Nanobody mutations at the surface of MopA

The target is MopA, a molybdenum-pterin-binding protein from Alphaproteobacteria, and the sequence here may be a single domain of it. The site is mostly helical, with lysines and acidic residues set among leucine, isoleucine and valine side chains.

Target sequence: MKDDLSVNKDISLRINLGTRPIFGHGKAKLLDAILVHGSISAAARKIGMSYRRAWLLTDAMNQDFKSPLIESSLGGKGGGGAKLTEEGIKVLNLFRSMEKKAQKSLINEKKLFSSFINFNDEE

Starting nanobody sequence: EVQLVESGGGVVQPGGSLRLSCAASGFYLSDYTMYWYRQAAGIERELIASIDPLGDTMNADSVKGRFTISRDNSENTMYLQMNSLRAEDTGLYYCVKPMEYTEEVFRSKYNYHWGQGTLVTVSS

The predicted pose of the binder on its target:
């Protein structure tokens, strides 16, 4: 399966502020899962993440951005669970656009980089 | 020009199956996380399935185990296989492409590309 760096997951973006991680593949995946499943616990199970870790990541995102990215329901309007805010959707979509642009802009360099990689699978 | 054309809707008995298609043009499906949404009369649109560029899929709990999202990159077509259909599955089904980040997003307009929808009716 891995015979070059042309697949979409072979390069990963991380946005940092100094040494503080702000956003990356893991947080984006969690937002995708919350969008589909409507709860932090269900999202965590889908992506193979503990509930505690998923909760900590949502809390971090809501603190690290000027507006909350995730809205949790405590029995208010919309029922229980979790959903993305409008800001959360914008951040997720922008990050996915950044990933797409990075992958397309590096096609030639990824091919050159592949020449250094040992793709032989010993299994 | 982005176009999304859904097809495959129809009338089916409870427990039946349908396969919806979304033919896409103007972009490659494999570049985006794509979605199926549905809307029953008088209810907000419900996100029911997604497929990301790597082919990883997610389904809403309401359809888990019954619906399968897939795509054929060579035909640039996305599918929704619907099995064990129930009356509550009745609604208009939409293929949805998320908005790319553009200057237009910052100029106060946020648009998704929606298909026209295909009607699924599950009648007893």
């Amino acid at each position: 399966m891995k015979d070059d760096l042309s697949v979409n997951k072979d390069i990963s973006l991380r946005i940092n502020l100094g040494t503080r991680p702000i956003f990356g593949h893991g947080k984006a995946k969690l937002l995708d899962a919350i969008l589909v499943h409507g709860s932090i616990s269900a999202a965590a199970r889908k992506i193979g993440m503990s509930y505690r870790r998923a909760w900590l990541l949502t809390d971090a995102m809501n603190q690290d951005f000027k507006s909350p990215l995730i809205e949790s329901s405590l029995g208010g309007k919309g029922g229980g669970g979790a959903k993305l805010t409008e800001e959360g959707i914008k951040v997720l979509n922008l990050f996915r656009s950044m990933e797409k642009k990075a992958q397309k802009s590096l096609i030639n360099e990824k091919k050159l980089f592949s020449s250094f990689i040992n793709f032989n699978d010993e299994e | 020009e982005v176009q999304l054309v859904e097809s495959g809707g129809g009338v089916v008995q409870p427990g039946g199956s349908l396969r919806l298609s979304c033919a896409a043009s103007g972009f490659y499906l494999s570049d985006y996380t794509m979605y199926w949404y549905r809307q029953a009369a008088g209810i907000e649109r419900e996100l029911i399935a997604s497929i990301d560029p790597l082919g990883d899929t997610m389904n809403a709990d309401s359809v888990k185990g019954r619906f399968t999202i897939s795509r054929d990159n060579s035909e640039n077509t996305m599918y929704l296989q619907m099995n064990s259909l129930r009356a509550e599955d009745t609604g208009l089904y939409y293929c949805v492409k998320p908005m790319e980040y553009t200057e237009e997003v910052f100029r106060s307009k946020y648009n998704y590309h929606w298909g026209q929808g295909t009607l699924v009716t599950v009648s007893s």

Every effect described rests on a computer model's assessment of the interface, so structures and outcomes alike are computed rather than measured. Residues are numbered sequentially along each chain, not by an antibody scheme, and belong to the binder unless marked as the target's. Each design is made from, and compared with, the best design so far.

1. Problem: Is the interaction with the target likely to be reinforced by Tyr32His, Leu54Val and Tyr101Asp? Solution: No, it is likely undermined, and the starting design stays. Originally, Tyr32 in CDR1 lies against target Lys100 and hydrogen-bonds to it, Leu54 in CDR2 touches target Asn8 and Lys9, and Tyr101 in CDR3 meets target Leu94. The variant cannot be placed reliably. Shrinking all three side chains may remove useful packing, but their effects cannot be separated.

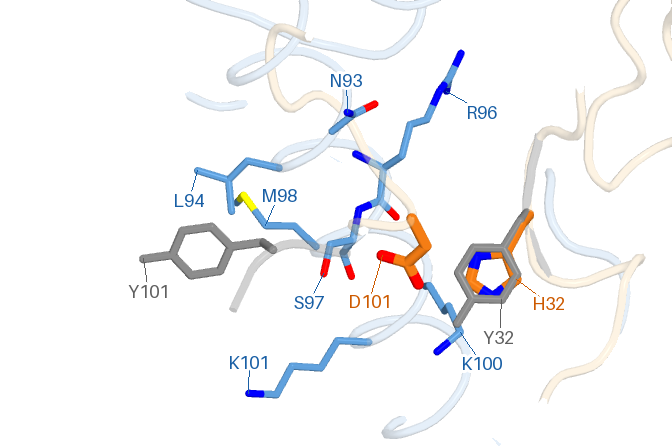
Tyr101Asp and Tyr32His are overlaid on the earlier pose near target Leu94 and Lys100, with old side chains gray, new ones orange and target residues blue. These views use one predicted model apiece and draw its polar contacts as dashes; some don't hold up in repeat predictions, and the text doesn't count them.

2. Problem: Is binding impaired by Asp52Tyr? Solution: Yes, predicted binding is impaired, and the mutation is dropped. Asp52 in CDR2 has no stable contact with the target, and the tyrosine variant has no dependable pose. No lost contact explains the result, though a large ring may be hard to accommodate here.

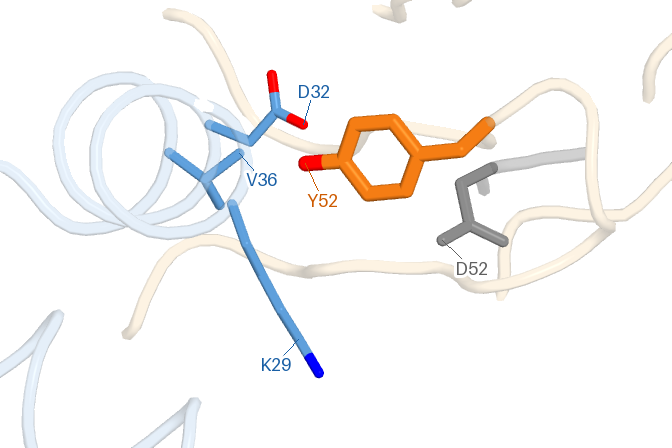
Asp52Tyr is shown with target Lys29, Asp32 and Val36.

3. Problem: How does Asp31Phe alter the interaction between binder and target? Solution: The predicted interaction is diminished, so Asp31 stays. This CDR1 aspartate rests against target Lys100 and forms a salt bridge with target Lys104. The variant's placement is uncertain, but phenylalanine cannot pair with a charge as aspartate does, which probably matters beside these lysines.

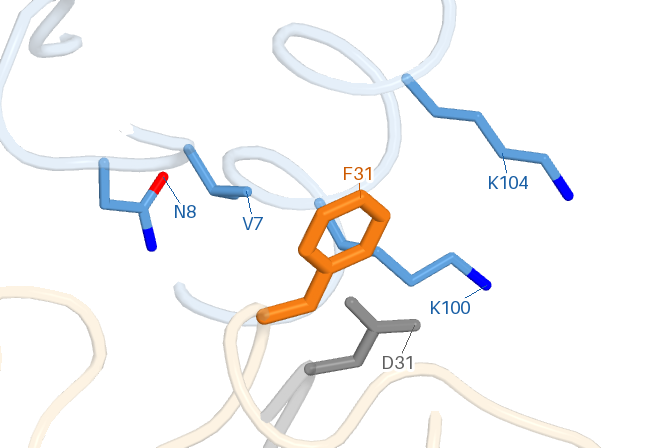
Asp31Phe is shown with target Asn8, Lys100 and Lys104.

4. Problem: Are Asn59Val, Met99Asn and Glu100Gln likely to reinforce the interaction? Solution: No, they likely undermine it, and none is kept. Asn59 in CDR2 only grazes target Val36 and His37. In CDR3, Met99 has no lasting contact, while Glu100 forms a salt bridge with target Lys100. No trustworthy arrangement emerges for the variant. Neutralizing the glutamate is a plausible cause, although it is not tested alone.

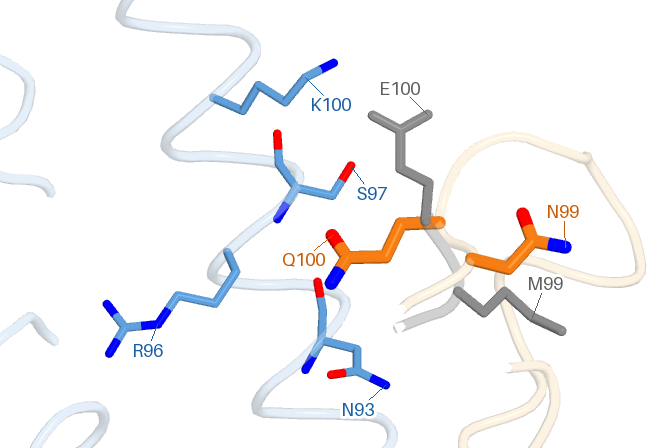
Glu100Gln and Met99Asn are overlaid on the earlier pose near target Asn93, Ser97 and Lys100.

5. Problem: Is binding impaired by Pro53Ser? Solution: Not at all; predicted binding is enhanced, and this becomes the best design so far. Pro53 in CDR2 sits against target Asn8, whereas serine has no consistent partner. The contacts therefore do not explain the gain. Perhaps removing the proline ring lets the loop settle more comfortably.

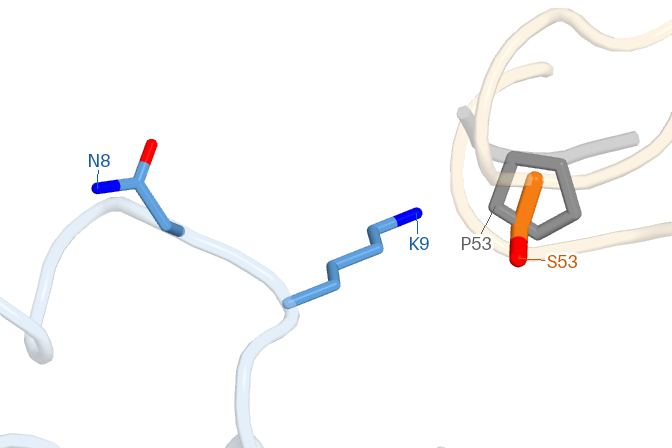
Pro53Ser is shown with target Asn8 and Lys9.

6. Problem: What does Met58Phe do to the interaction? Solution: The modelled interaction is greatly diminished, and Met58 stays. This CDR2 methionine nestles among target Asp32, Ala33, Val36 and Lys46. With phenylalanine, the binder finds no convincing position. Both side chains are hydrophobic, so shape is the likelier issue: a flexible chain can follow a surface that a broad, rigid ring may not fit.

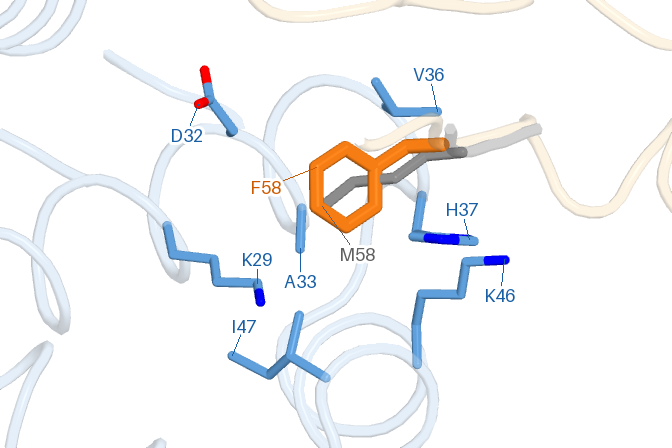
Met58Phe is shown with target Asp32, Ala33, Val36 and Lys46.

7. Problem: Is the interaction likely to be reinforced by Tyr101Ala, Phe106Leu and Lys109His, all in CDR3? Solution: Yes, it is likely much reinforced, and all three are carried forward. Ala101 still touches target Leu94. Residue 106 keeps its backbone hydrogen bond to target Lys90 and shifts its packing from target Leu94 to that lysine. His109 hydrogen-bonds to target Glu86, which Lys109 scarcely reached. Nearby, Asn111 and the Val105 backbone gain hydrogen bonds to target Lys90, and Asn111 meets target Ile89. The loop seems better seated, though no single mutation can take the credit.

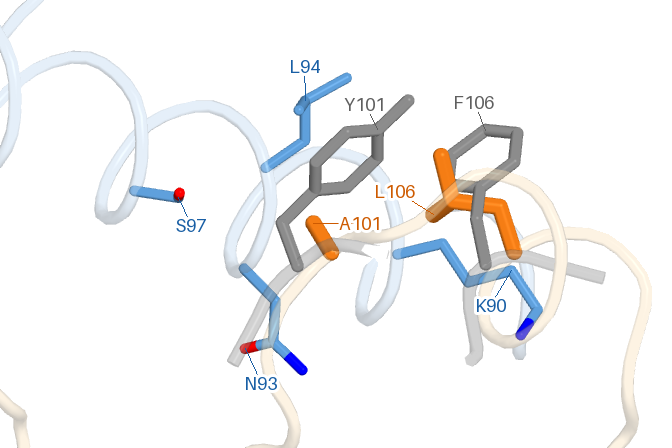
Tyr101Ala and Phe106Leu are shown with target Lys90, Asn93 and Leu94.

8. Problem: Is binding impaired by Ser30Val, Ser108Asn and Tyr112His? Solution: Yes, predicted binding is severely impaired, and the set is discarded. Ser30 in CDR1 brushes target Asn8. In CDR3, the Ser108 backbone hydrogen-bonds to target Lys90, and Tyr112 lightly touches target Leu35, Ile89 and Asn93. The variant lacks a reliable pose, and these modest contacts do not reveal which mutation does the harm.

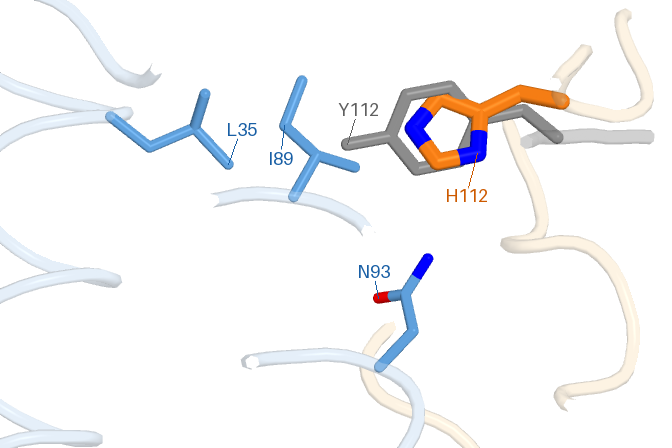
Tyr112His is shown with target Leu35, Ile89 and Asn93.

9. Problem: How does Tyr112Phe alter the interaction? Solution: The computed interaction is diminished, so Tyr112 remains. Tyrosine skims target Leu35, Ile89 and Asn93, while phenylalanine settles against target Ile89. His109 also gains packing with target Glu86, and the Asn111 backbone hydrogen-bonds to target Asn93. These added contacts do not account for the decline, and the role of the missing hydroxyl is unclear.

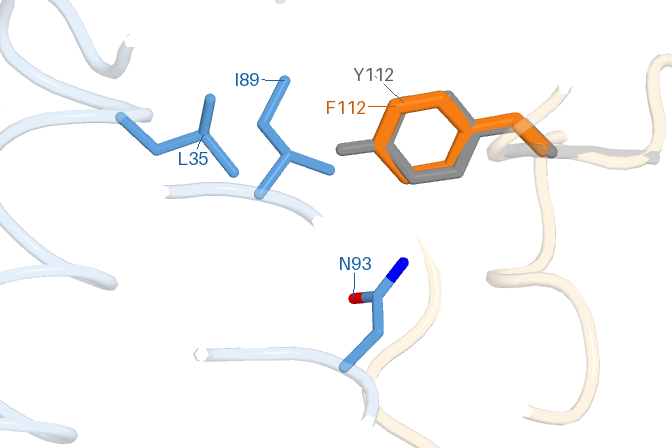
Tyr112Phe is shown with target Leu35, Ile89 and Asn93.

10. Problem: Is Ala101Tyr, which restores the starting residue, likely to reinforce the interaction? Solution: Yes, it is likely reinforced, giving a new best design so far. Alanine reaches only target Leu94, but tyrosine spreads across target Lys90, Asn93 and Leu94 and hydrogen-bonds to the asparagine. Pro98 now meets target Asn93, and target Glu86 gains packing from His109 and a hydrogen bond from Asn111. The broader fit apparently outweighs the loss of the Val105 and Asn111 hydrogen bonds to target Lys90. Design 7 therefore probably gained despite its alanine.

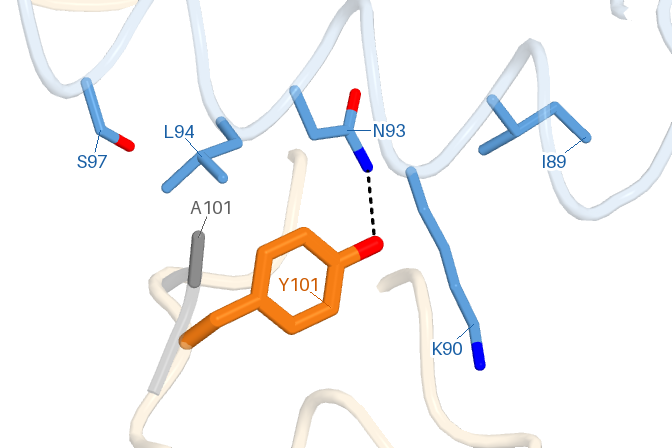
Ala101Tyr is shown with target Lys90, Asn93 and Leu94.

11. Problem: Do Asp31Glu, Tyr101Phe and His109Ser impair binding? Solution: Yes, predicted binding is badly impaired, and none is retained. Glu31 preserves the contacts with target Lys100 and Lys104. Phe101 keeps the ring's packing but loses the hydrogen bond to target Asn93, and Ser109 hardly reaches target Glu86. Pro98 and the Asn111 backbone also let go of target Asn93, and Leu106 loses its packing against target Lys90, although the Asn59 backbone gains a hydrogen bond to target His37. Together, these changes suggest a loosened CDR3.

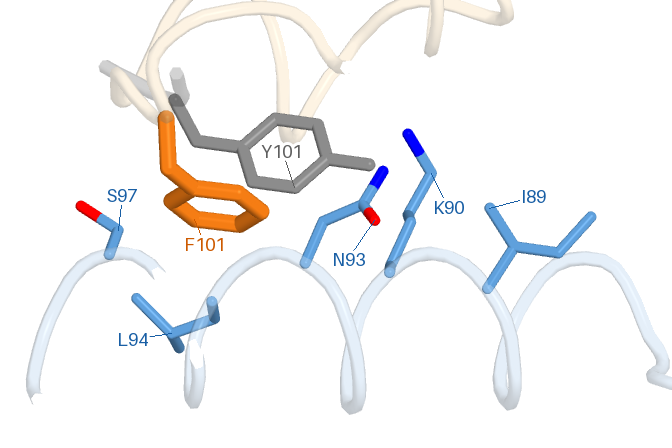
Tyr101Phe is shown with target Lys90, Asn93 and Leu94.

12. Problem: How does His109Ser alone alter the interaction? Solution: It leaves the predicted interaction essentially unaltered, and His109 stays. Histidine lies against target Glu86 and hydrogen-bonds to it, while serine makes only glancing contact, so that bond appears dispensable. The loss in design 11 thus more likely comes from Asp31Glu, Tyr101Phe or the mutations acting in combination.

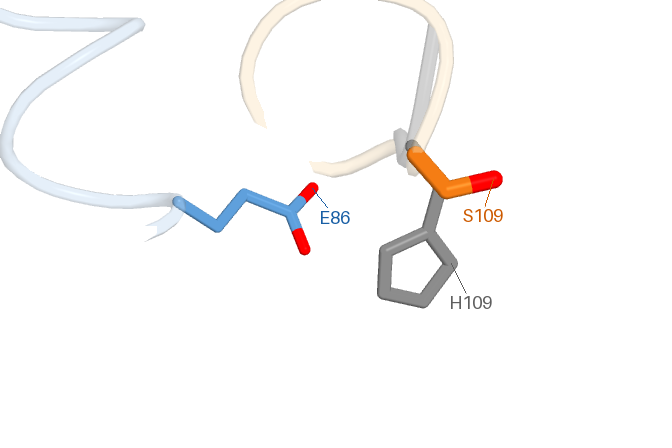
His109Ser is shown with target Glu86.

13. Problem: Is the interaction likely to be reinforced by Tyr101Glu? Solution: No, it is likely undermined by a wide margin, and tyrosine is kept. The ring covers target Lys90, Asn93 and Leu94, with a hydrogen bond to the asparagine, whereas the glutamate variant cannot be positioned with confidence. Despite the nearby lysine, a carboxylate is probably a poor substitute on this partly nonpolar patch.

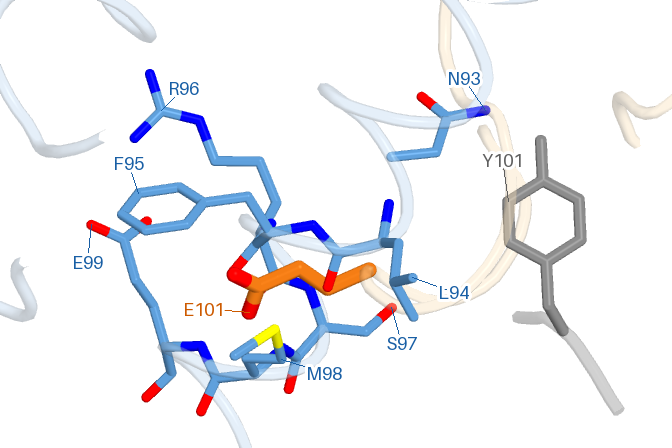
Tyr101Glu is overlaid on the earlier pose near target Asn93, Leu94 and Ser97.

14. Problem: Is binding impaired by Tyr32Asp? Solution: Yes, modelled binding is strongly impaired, and Tyr32 stays. Aspartate trades tyrosine's packing and hydrogen bond with target Lys100 for a salt bridge to the same residue. The binder's Lys97 also ends up close to that target lysine. Lost ring packing and repulsion between like charges may together cost more than the salt bridge returns.

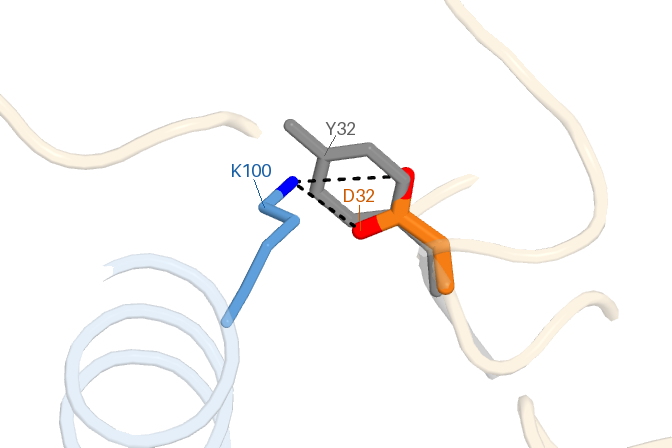
Tyr32Asp is shown with target Lys100.

15. Problem: What does Leu106Ile do to the interaction? Solution: The computed interaction is about the same, and Leu106 remains. Isoleucine loses the packing against target Lys90 but keeps the backbone hydrogen bond to it. That side-chain contact seems to matter little, at least between these similarly sized aliphatic residues.

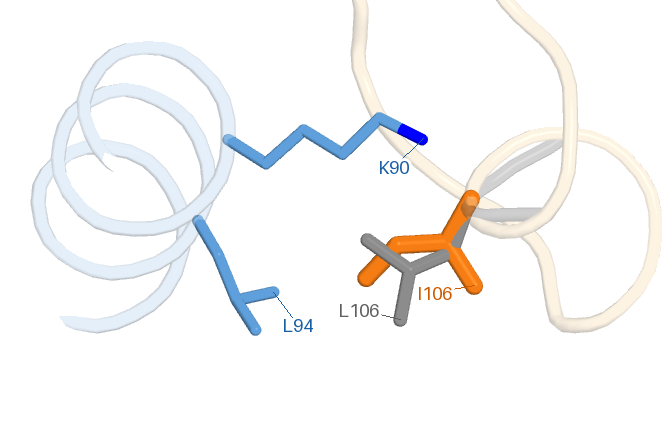
Leu106Ile is shown with target Lys90 and Leu94.

16. Problem: Are Tyr28Asn, Met58Gln and Asn59Gln likely to reinforce the interaction? Solution: No, it is likely left as is, and they are not adopted. Residue 28 in CDR1 gives up a faint contact with target Lys104, and residue 59 still skims target Val36 and His37. Gln58 loses target Asp32 and Ala33, stays against target Val36 and Lys46, and adds a hydrogen bond to target His37. Glutamine's flexible, methionine-like shape may be why it is tolerated where phenylalanine is not, though the mutations could offset one another.

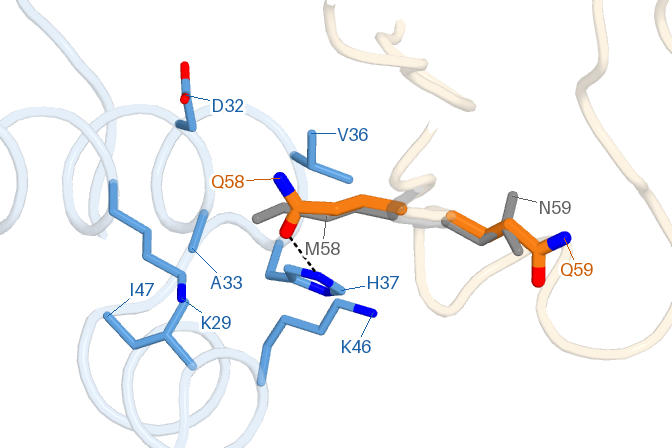
Met58Gln and Asn59Gln are shown with target Val36, His37 and Lys46.

17. Problem: Is binding impaired by Asp31Lys, Tyr32Phe and Leu106Lys? Solution: Yes, predicted binding is heavily impaired, and all three are set aside. The original residues all engage lysines: Asp31 pairs with target Lys104, Tyr32 hydrogen-bonds to target Lys100, and Leu106 leans on target Lys90. The variant has no credible placement. Added positive charge probably repels these lysines, and the missing hydroxyl may contribute, but the shares are unknown.

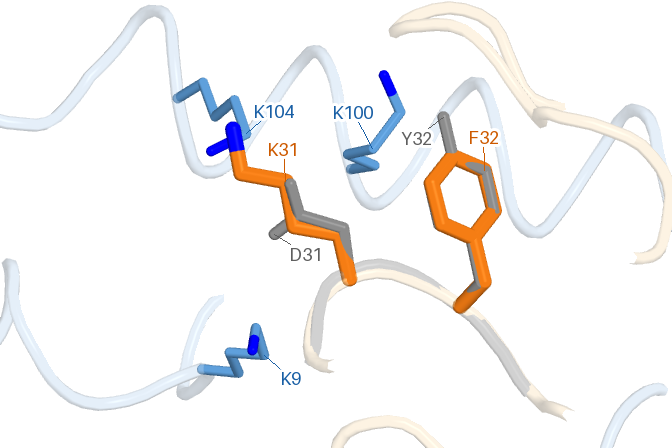
Asp31Lys and Tyr32Phe are overlaid on the earlier pose near target Lys9, Lys100 and Lys104.

The best design overall is design 10, which carries Pro53Ser, Phe106Leu and Lys109His and is predicted to bind far better than the start, with a confidently modelled interface.

Final sequence: EVQLVESGGGVVQPGGSLRLSCAASGFYLSDYTMYWYRQAAGIERELIASIDSLGDTMNADSVKGRFTISRDNSENTMYLQMNSLRAEDTGLYYCVKPMEYTEEVLRSHYNYHWGQGTLVTVSS

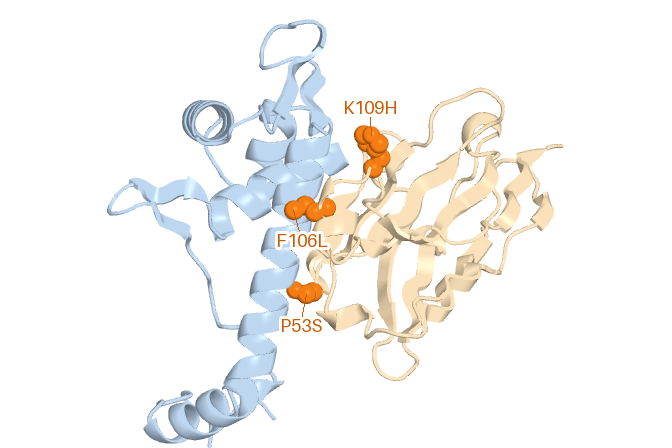
The whole final complex is shown with the target pale blue, the binder pale orange and side chains that differ from the start as orange spheres.

What, then, does this target want? Around target Lys100 and Lys104, the predictions favor aspartate at binder position 31, tyrosine at 32 and, less certainly, glutamate at 100. Along the helix bearing target Lys90, Asn93 and Leu94, they favor tyrosine at 101, which offers both a ring and a hydrogen bond. It is supported by leucine or isoleucine at 106, tyrosine at 112 and backbone hydrogen bonds from residues 106, 108 and 111, while position 109 accepts histidine or serine.

Near target Leu35, Val36 and Lys46, the modelled interface rests on Tyr35, framework Leu47, the Thr57 backbone and a flexible side chain such as methionine at 58. Serine is preferred to proline at 53. The predictions disfavor aromatic rings at 31, 52 and 58, acids in place of the tyrosines at 32 and 101, and probably new positive charges facing the target's lysines.